# Tuning a minibinder against a Pseudomonas cupin

We start with a 64-residue minibinder that lays two helices, joined by a loop, across the strands of its target, a cupin domain-containing protein from Pseudomonas. Every structure and binding outcome we discuss is computed, and none is measured.

The target: MFNKNILCAISLGRRIIRENGVLLIEHELKKRYGFGFFIVSSGHTTGIDAHQVRETWLVLSGQGSLSRDGDEYDVLPGSIFAFSPFQKHQLFASKSQAITVFNIWWHDD

The starting design: NEKEEELKELNEAIKSLKFIKDYIIRKPEKALDKEKKESMLNLIEKLEEIVKKRRKELIKELKQ

Predicted starting complex, target first:
Amino acid sequence: MFNKNILCAISLGRRIIRENGVLLIEHELKKRYGFGFFIVSSGHTTGIDAHQVRETWLVLSGQGSLSRDGDEYDVLPGSIFAFSPFQKHQLFASKSQAITVFNIWWHDD
Amino acid sequence: NEKEEELKELNEAIKSLKFIKDYIIRKPEKALDKEKKESMLNLIEKLEEIVKKRRKELIKELKQ
């Protein structure tokens, strides 16, 4: 779960977006790559995303499920997911725990 | 100017990357096991190398 130390790191981010039970804080570097944190509140989901950038999620805490191109995967602390360009993905937090994710994204050359 | 702004962004990014590495290191193994920590730290360290390399290049560019 979020604690004071994560909040300090979040305050150093360039973008802070909070909507629909999802908190996103990110660094975007030269519009070519970036990294950040997002938290999906318990019982909430991300929207369905699909984008050109490649992305990797490092699940730091919580549990739930991931939908990726119609397949479902369990989400636990330590899960690592990679997304190719335009793979559809959506993260579902369990009703009991929020999910905290460290994400990295970049464009292919 | 744009290069000075980018340098500020890179400095902030490096601070955030150090913070998240420390956060992962300090998590109890029952919350995040050692093998998973090592995998995550390896990925973050590769990202950190990229950010630091760009920072070094930018400092050289600013010196002329």

On the binder's first helix, A13 and L17 rest against target F35, S16 hydrogen-bonds to target H27, and I20 meets target F37 and F102. The loop touches target P77 through L32. On the second helix, M40 and I44 cover target L58, while L47 lies among target Y33, F35 and I104. This design is our first incumbent, the best so far, from which each candidate is made and against which it is judged.

## K36E

We begin with K36E, and computed binding drops sharply. The lysine, on the second helix, leans against G78 in a target loop; with glutamate, the binder has no reliable placement. Reversing the charge may matter, but that modest contact does not explain so large a loss.

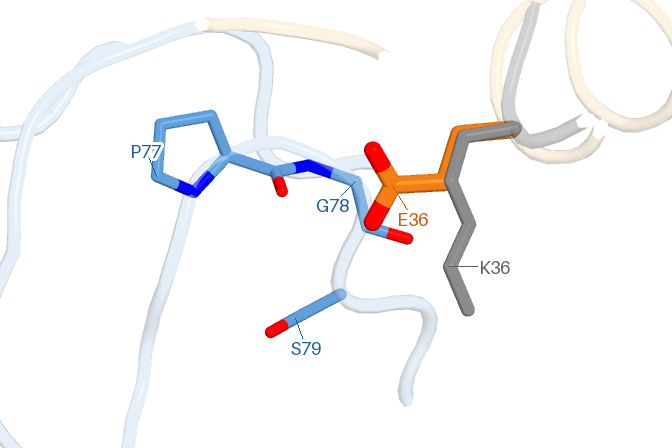
K36E overlaid on the earlier pose near target P77, G78 and S79, with the old side chain gray, the new orange and target residues blue. Only one of the repeated predictions is pictured each time, with dashes for its possible hydrogen bonds; the discussion ignores those that don't recur across predictions.

## Y23M and L32V

Pairing Y23M with L32V gives a large predicted loss. On the first helix, tyrosine spans target I6 and L60, whereas methionine keeps only L60. In the loop, valine still touches target P77. Losing the broad aromatic ring is a plausible cause, though we cannot separate the substitutions.

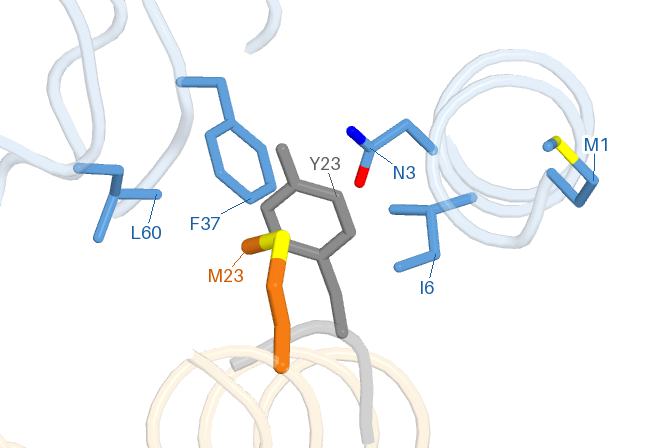
Y23M with target I6, F37 and L60.

## E6D

The E6D candidate is expected to be a much weaker binder. Glutamate, early in the first helix, lies against target K30. Aspartate keeps the charge but is one carbon shorter, and no dependable pose emerges. Reach may matter here, although the contact alone hardly accounts for the result.

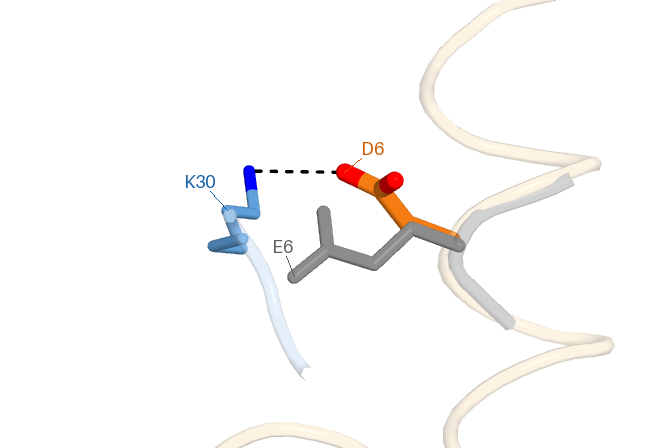
E6D beside target K30.

## I20V and R54F

With I20V and R54F, computed binding goes far down. The smaller valine retains target F37 and F102. On the second helix, phenylalanine removes a positive charge near target K30 and settles against K30 and Y33, which sounds helpful. But binder E6 loses target K30, and binder L10 and A13 lose target L29, so loosening of the first helix may outweigh any benefit.

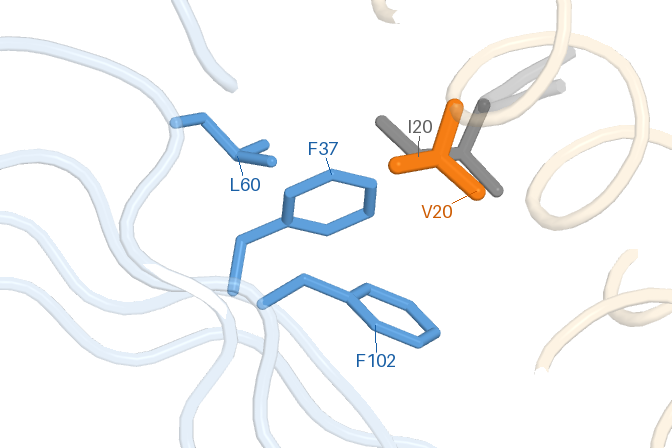
I20V among target F37, L60 and F102.

## F19M and L47S

Next come F19M and L47S, together predicted to bind far worse. Binder F19 covers target N5, I6 and A9, and binder L47 fills the patch at target Y33, F35 and I104. The candidate cannot be placed with confidence, perhaps because both helices give up hydrophobic surface at once.

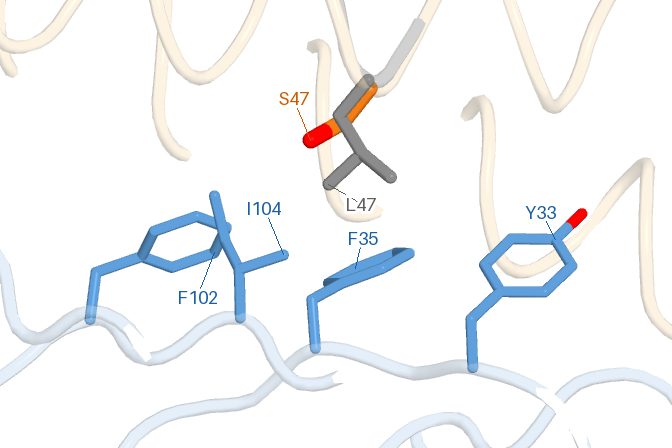
L47S overlaid on the earlier pose, with target Y33, F35 and I104.

## L17F and Y23R

Combining L17F and Y23R brings a steep predicted loss. The first adds bulk where leucine already meets target F35; the second puts a charge where tyrosine meets the hydrophobic target residues I6 and L60. Either could explain why no clear binding arrangement appears.

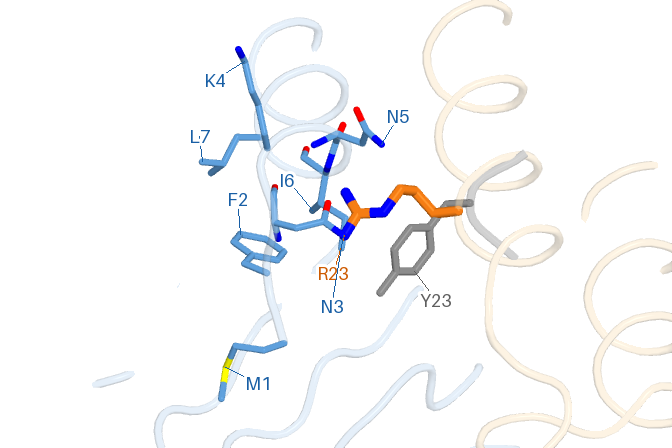
Y23R overlaid on the earlier pose, with target residues M1 through L7.

## V51L

For V51L, computed binding is essentially unchanged. This second-helix valine only grazes target L29 and Y33, while the longer leucine engages both and adds target F35. Meanwhile, binder L47 loses target Y33 and binder A13 loses target L29. Contact seems to be redistributed more than improved, and we keep the incumbent.

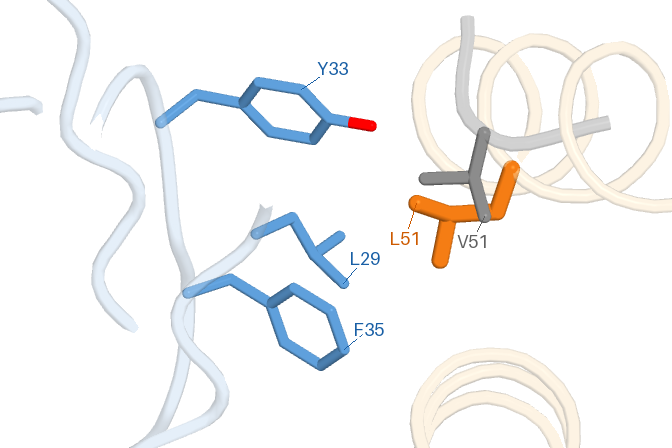
V51L with target L29, Y33 and F35.

## S16L and I20Y

The candidate carrying S16L and I20Y is expected to bind much more weakly. Leucine cannot make serine's hydrogen bond to target H27, and tyrosine brings a large ring to isoleucine's place against target F37 and F102. No convincing pose results, whether from the missing bond, crowding or both.

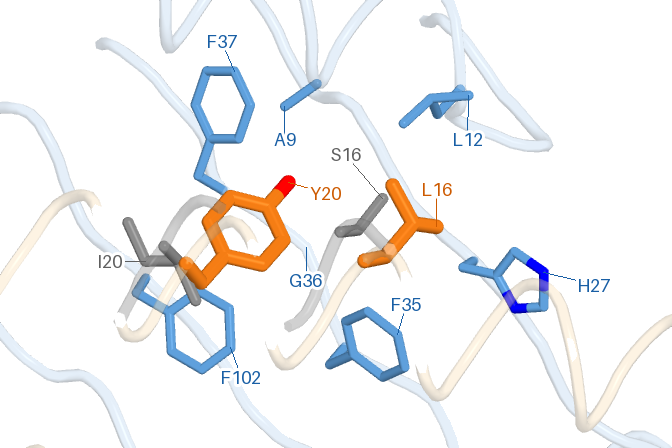
S16L and I20Y with target H27, F35, F37 and F102.

## L47Y

L47Y alone sends computed binding sharply down. Leucine fits among target Y33, F35 and I104, but tyrosine leaves the binder's position uncertain. Aromatic neighbours do not guarantee room for another ring, and this one may be too long for the site.

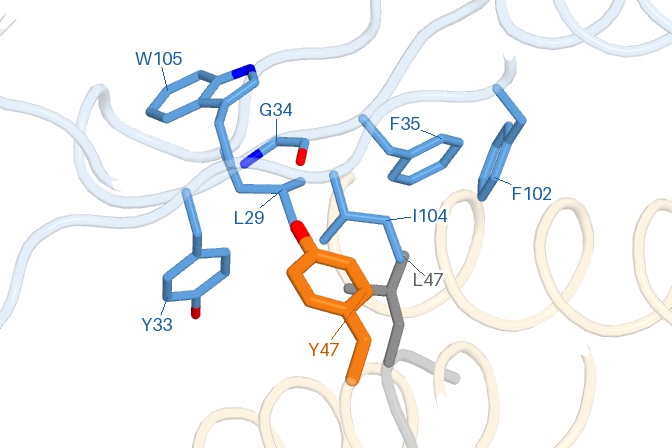
L47Y with target Y33, F35, I104 and W105.

## K36T

Returning to position 36, K36T gives a large predicted loss. Threonine replaces the lysine beside target G78, and we get no trustworthy placement. Charge reversal therefore cannot be the whole story at this position; lysine's length or positive charge may help hold this pose.

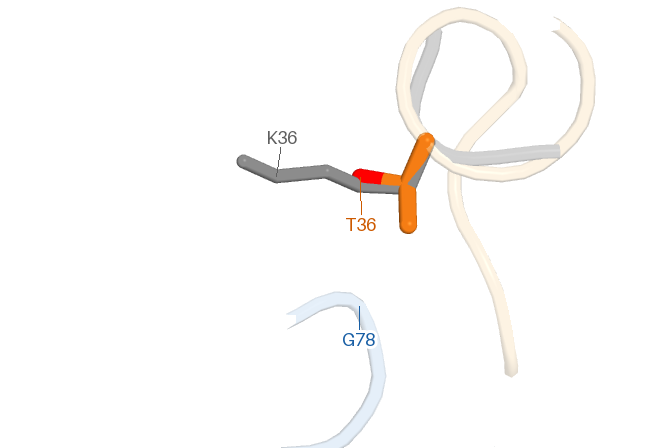
K36T overlaid on the earlier pose beside target G78.

## R26E and K36A

With R26E and K36A, the design is predicted to bind far worse. Binder R26 has no persistent target contact, alanine cuts back the side chain that reaches target G78, and the pose is again unresolved. That fits a need for lysine here, though R26E may contribute.

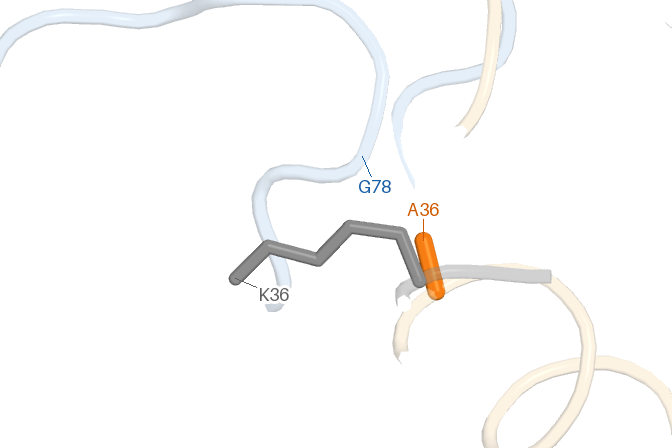
K36A beside target G78.

## I20L

I20L merely moves a side-chain branch, yet computed binding falls a long way. Leucine keeps target F37 and F102 and adds target L60. On the other helix, however, binder I44 loses target F102 and binder L47 loses target Y33. We can infer that isoleucine's shape helps both helices sit down together.

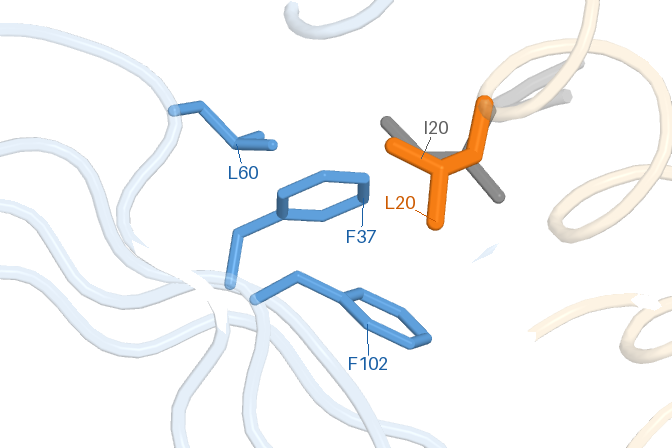
I20L among target F37, L60 and F102.

## M40L

The M40L candidate is expected to be a far weaker binder. Methionine extends from the second helix to target L58, V59, L60 and G78; leucine yields no well-defined pose. Both are hydrophobic, so the shorter, branched side chain probably has the less suitable shape.

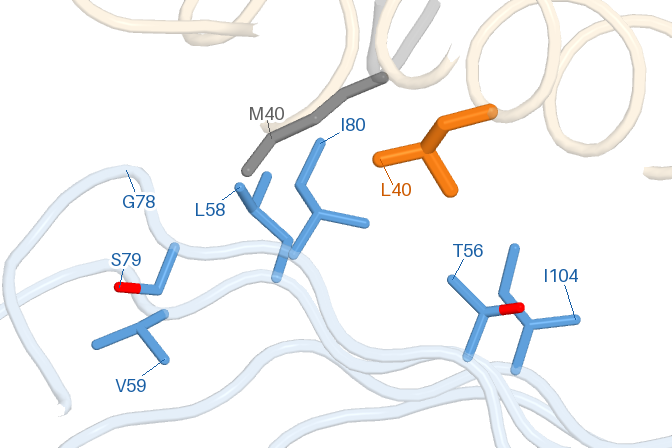
M40L with target L58, V59, G78 and I80.

## E9R and K27F

Together, E9R and K27F produce a predicted gain, and this candidate becomes the incumbent. In the binder's loop, lysine only brushes target L60 and S61, whereas phenylalanine lies against target L60, P77 and G78. On the first helix, glutamate skims target R14, E28 and L29, while arginine contacts R14 despite their like charges.

The pose also shifts. The start of the first helix gives up contacts with target L29 and K30, as binder I20 gains target L60 and binder I24 gains target L58. The ring on a hydrophobic patch is the easier explanation, but neither substitution is tested alone.

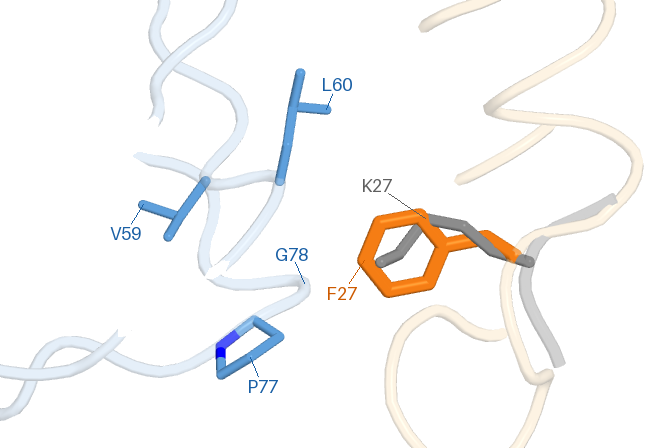
K27F with target L60, P77 and G78, the old binder overlaid on the new pose.

## L32P

Adding L32P to this incumbent drives computed binding far down. The loop leucine now reaches target L58, G78 and I80, and proline keeps only G78. Binder D33 and K36 gain hydrogen bonds to the backbone of target I80, but binder S16 loses its bond to target H27. The new bonds apparently cannot repay those losses, so leucine stays.

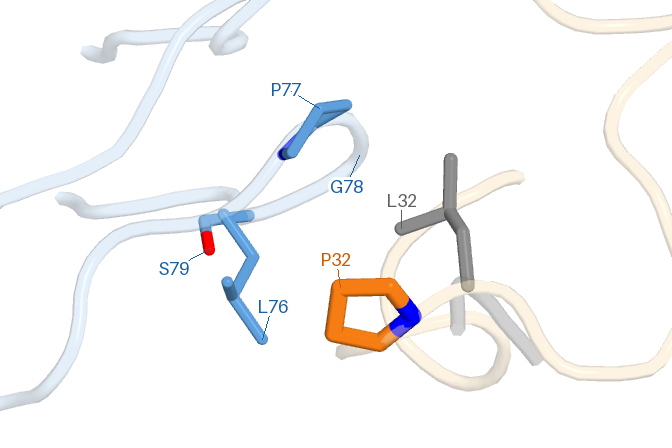
L32P with target P77, G78 and S79, the old binder overlaid on the new pose.

## L47H

The L47H candidate is predicted to bind better, and we carry it forward. Leucine at this stage touches target F35 and I104. Histidine keeps both, adds target Y33 and W106, and hydrogen-bonds to the backbone of target W105. A compact polar ring seems to suit an aromatic patch with accessible backbone. Serine may be too small and tyrosine too long, although both candidates predate the pose shift, and serine comes paired with F19M.

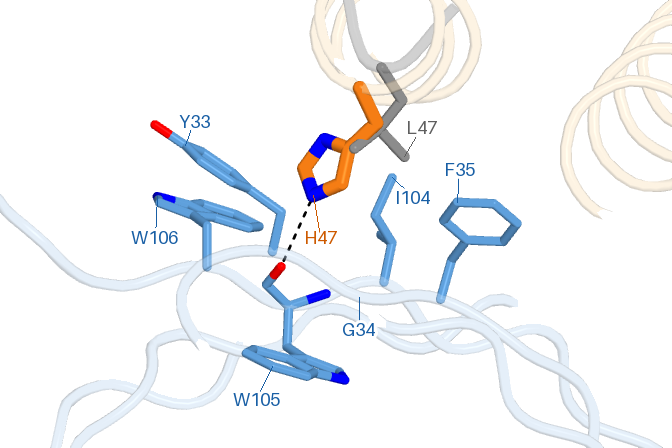
L47H with target Y33, F35, I104, W105 and W106.

## M40F

With M40F, computed binding goes down. Methionine now sits against target T56, L58, I80 and F102. Phenylalanine keeps these and adds target W57 and I104, while binder K36 loses target I80. As with leucine, the likely lesson is that flexible methionine fits better than a stiffer alternative. The incumbent stands.

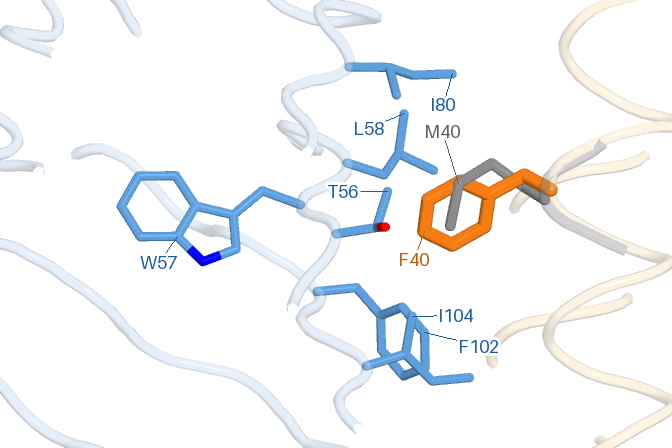
M40F with target T56, L58, I80 and F102.

## S16A

S16A results in a predicted loss. Alanine touches target F35 but gives up the hydrogen bond to target H27, and a new bond from binder H47 to the backbone of target G34 does not rescue it. The hydroxyl appears useful, consistent with the candidate containing S16L, and we retain serine.

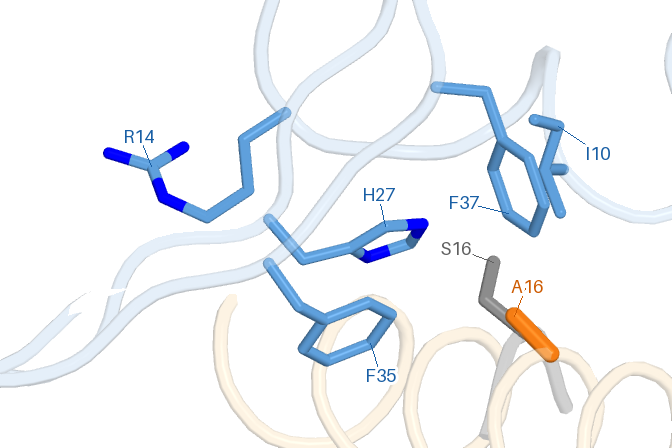
S16A with target H27, F35 and F37.

## E9R, K27F and L47H together

The best design overall carries E9R, K27F and L47H. It is expected to be a much stronger binder than the start, and its interface is modelled with confidence.

The final design: NEKEEELKRLNEAIKSLKFIKDYIIRFPEKALDKEKKESMLNLIEKHEEIVKKRRKELIKELKQ

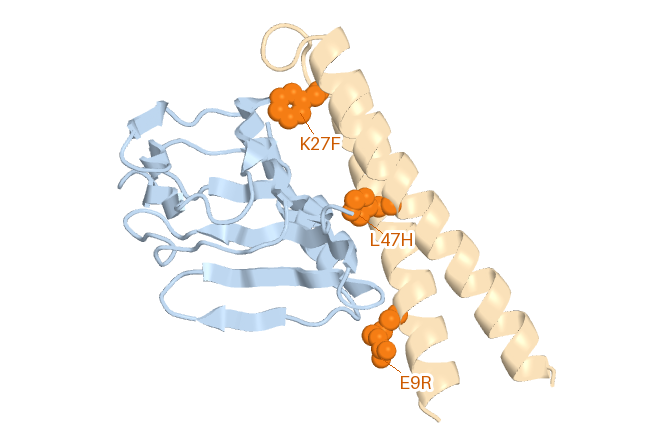
The whole final complex, with the target pale blue, the binder pale orange, and the side chains from E9R, K27F and L47H as orange spheres.

So what does this target want? The predictions favor a closely fitted hydrophobic face across its strands. On the binder's first helix, that means A13 and L17 against target F35, isoleucine at 20 against target F37, L60 and F102, and aromatic F19 and Y23 near the target's N-terminus, though only position 20 among these is tested alone. In the loop, they favor leucine at 32 and, in combination with R9, phenylalanine at 27 over target L60, P77 and G78. On the second helix, they favor long, flexible K36 and M40.

The predictions also reward well-placed polar groups: serine at 16 for target H27, and histidine at 47 for the backbone of target W105. They argue against shortening binder E6, putting proline at 32, or assuming that a similar or larger hydrophobic side chain will serve at 20 or 40. On this surface, the shape of a side chain appears to count for more than how much it touches.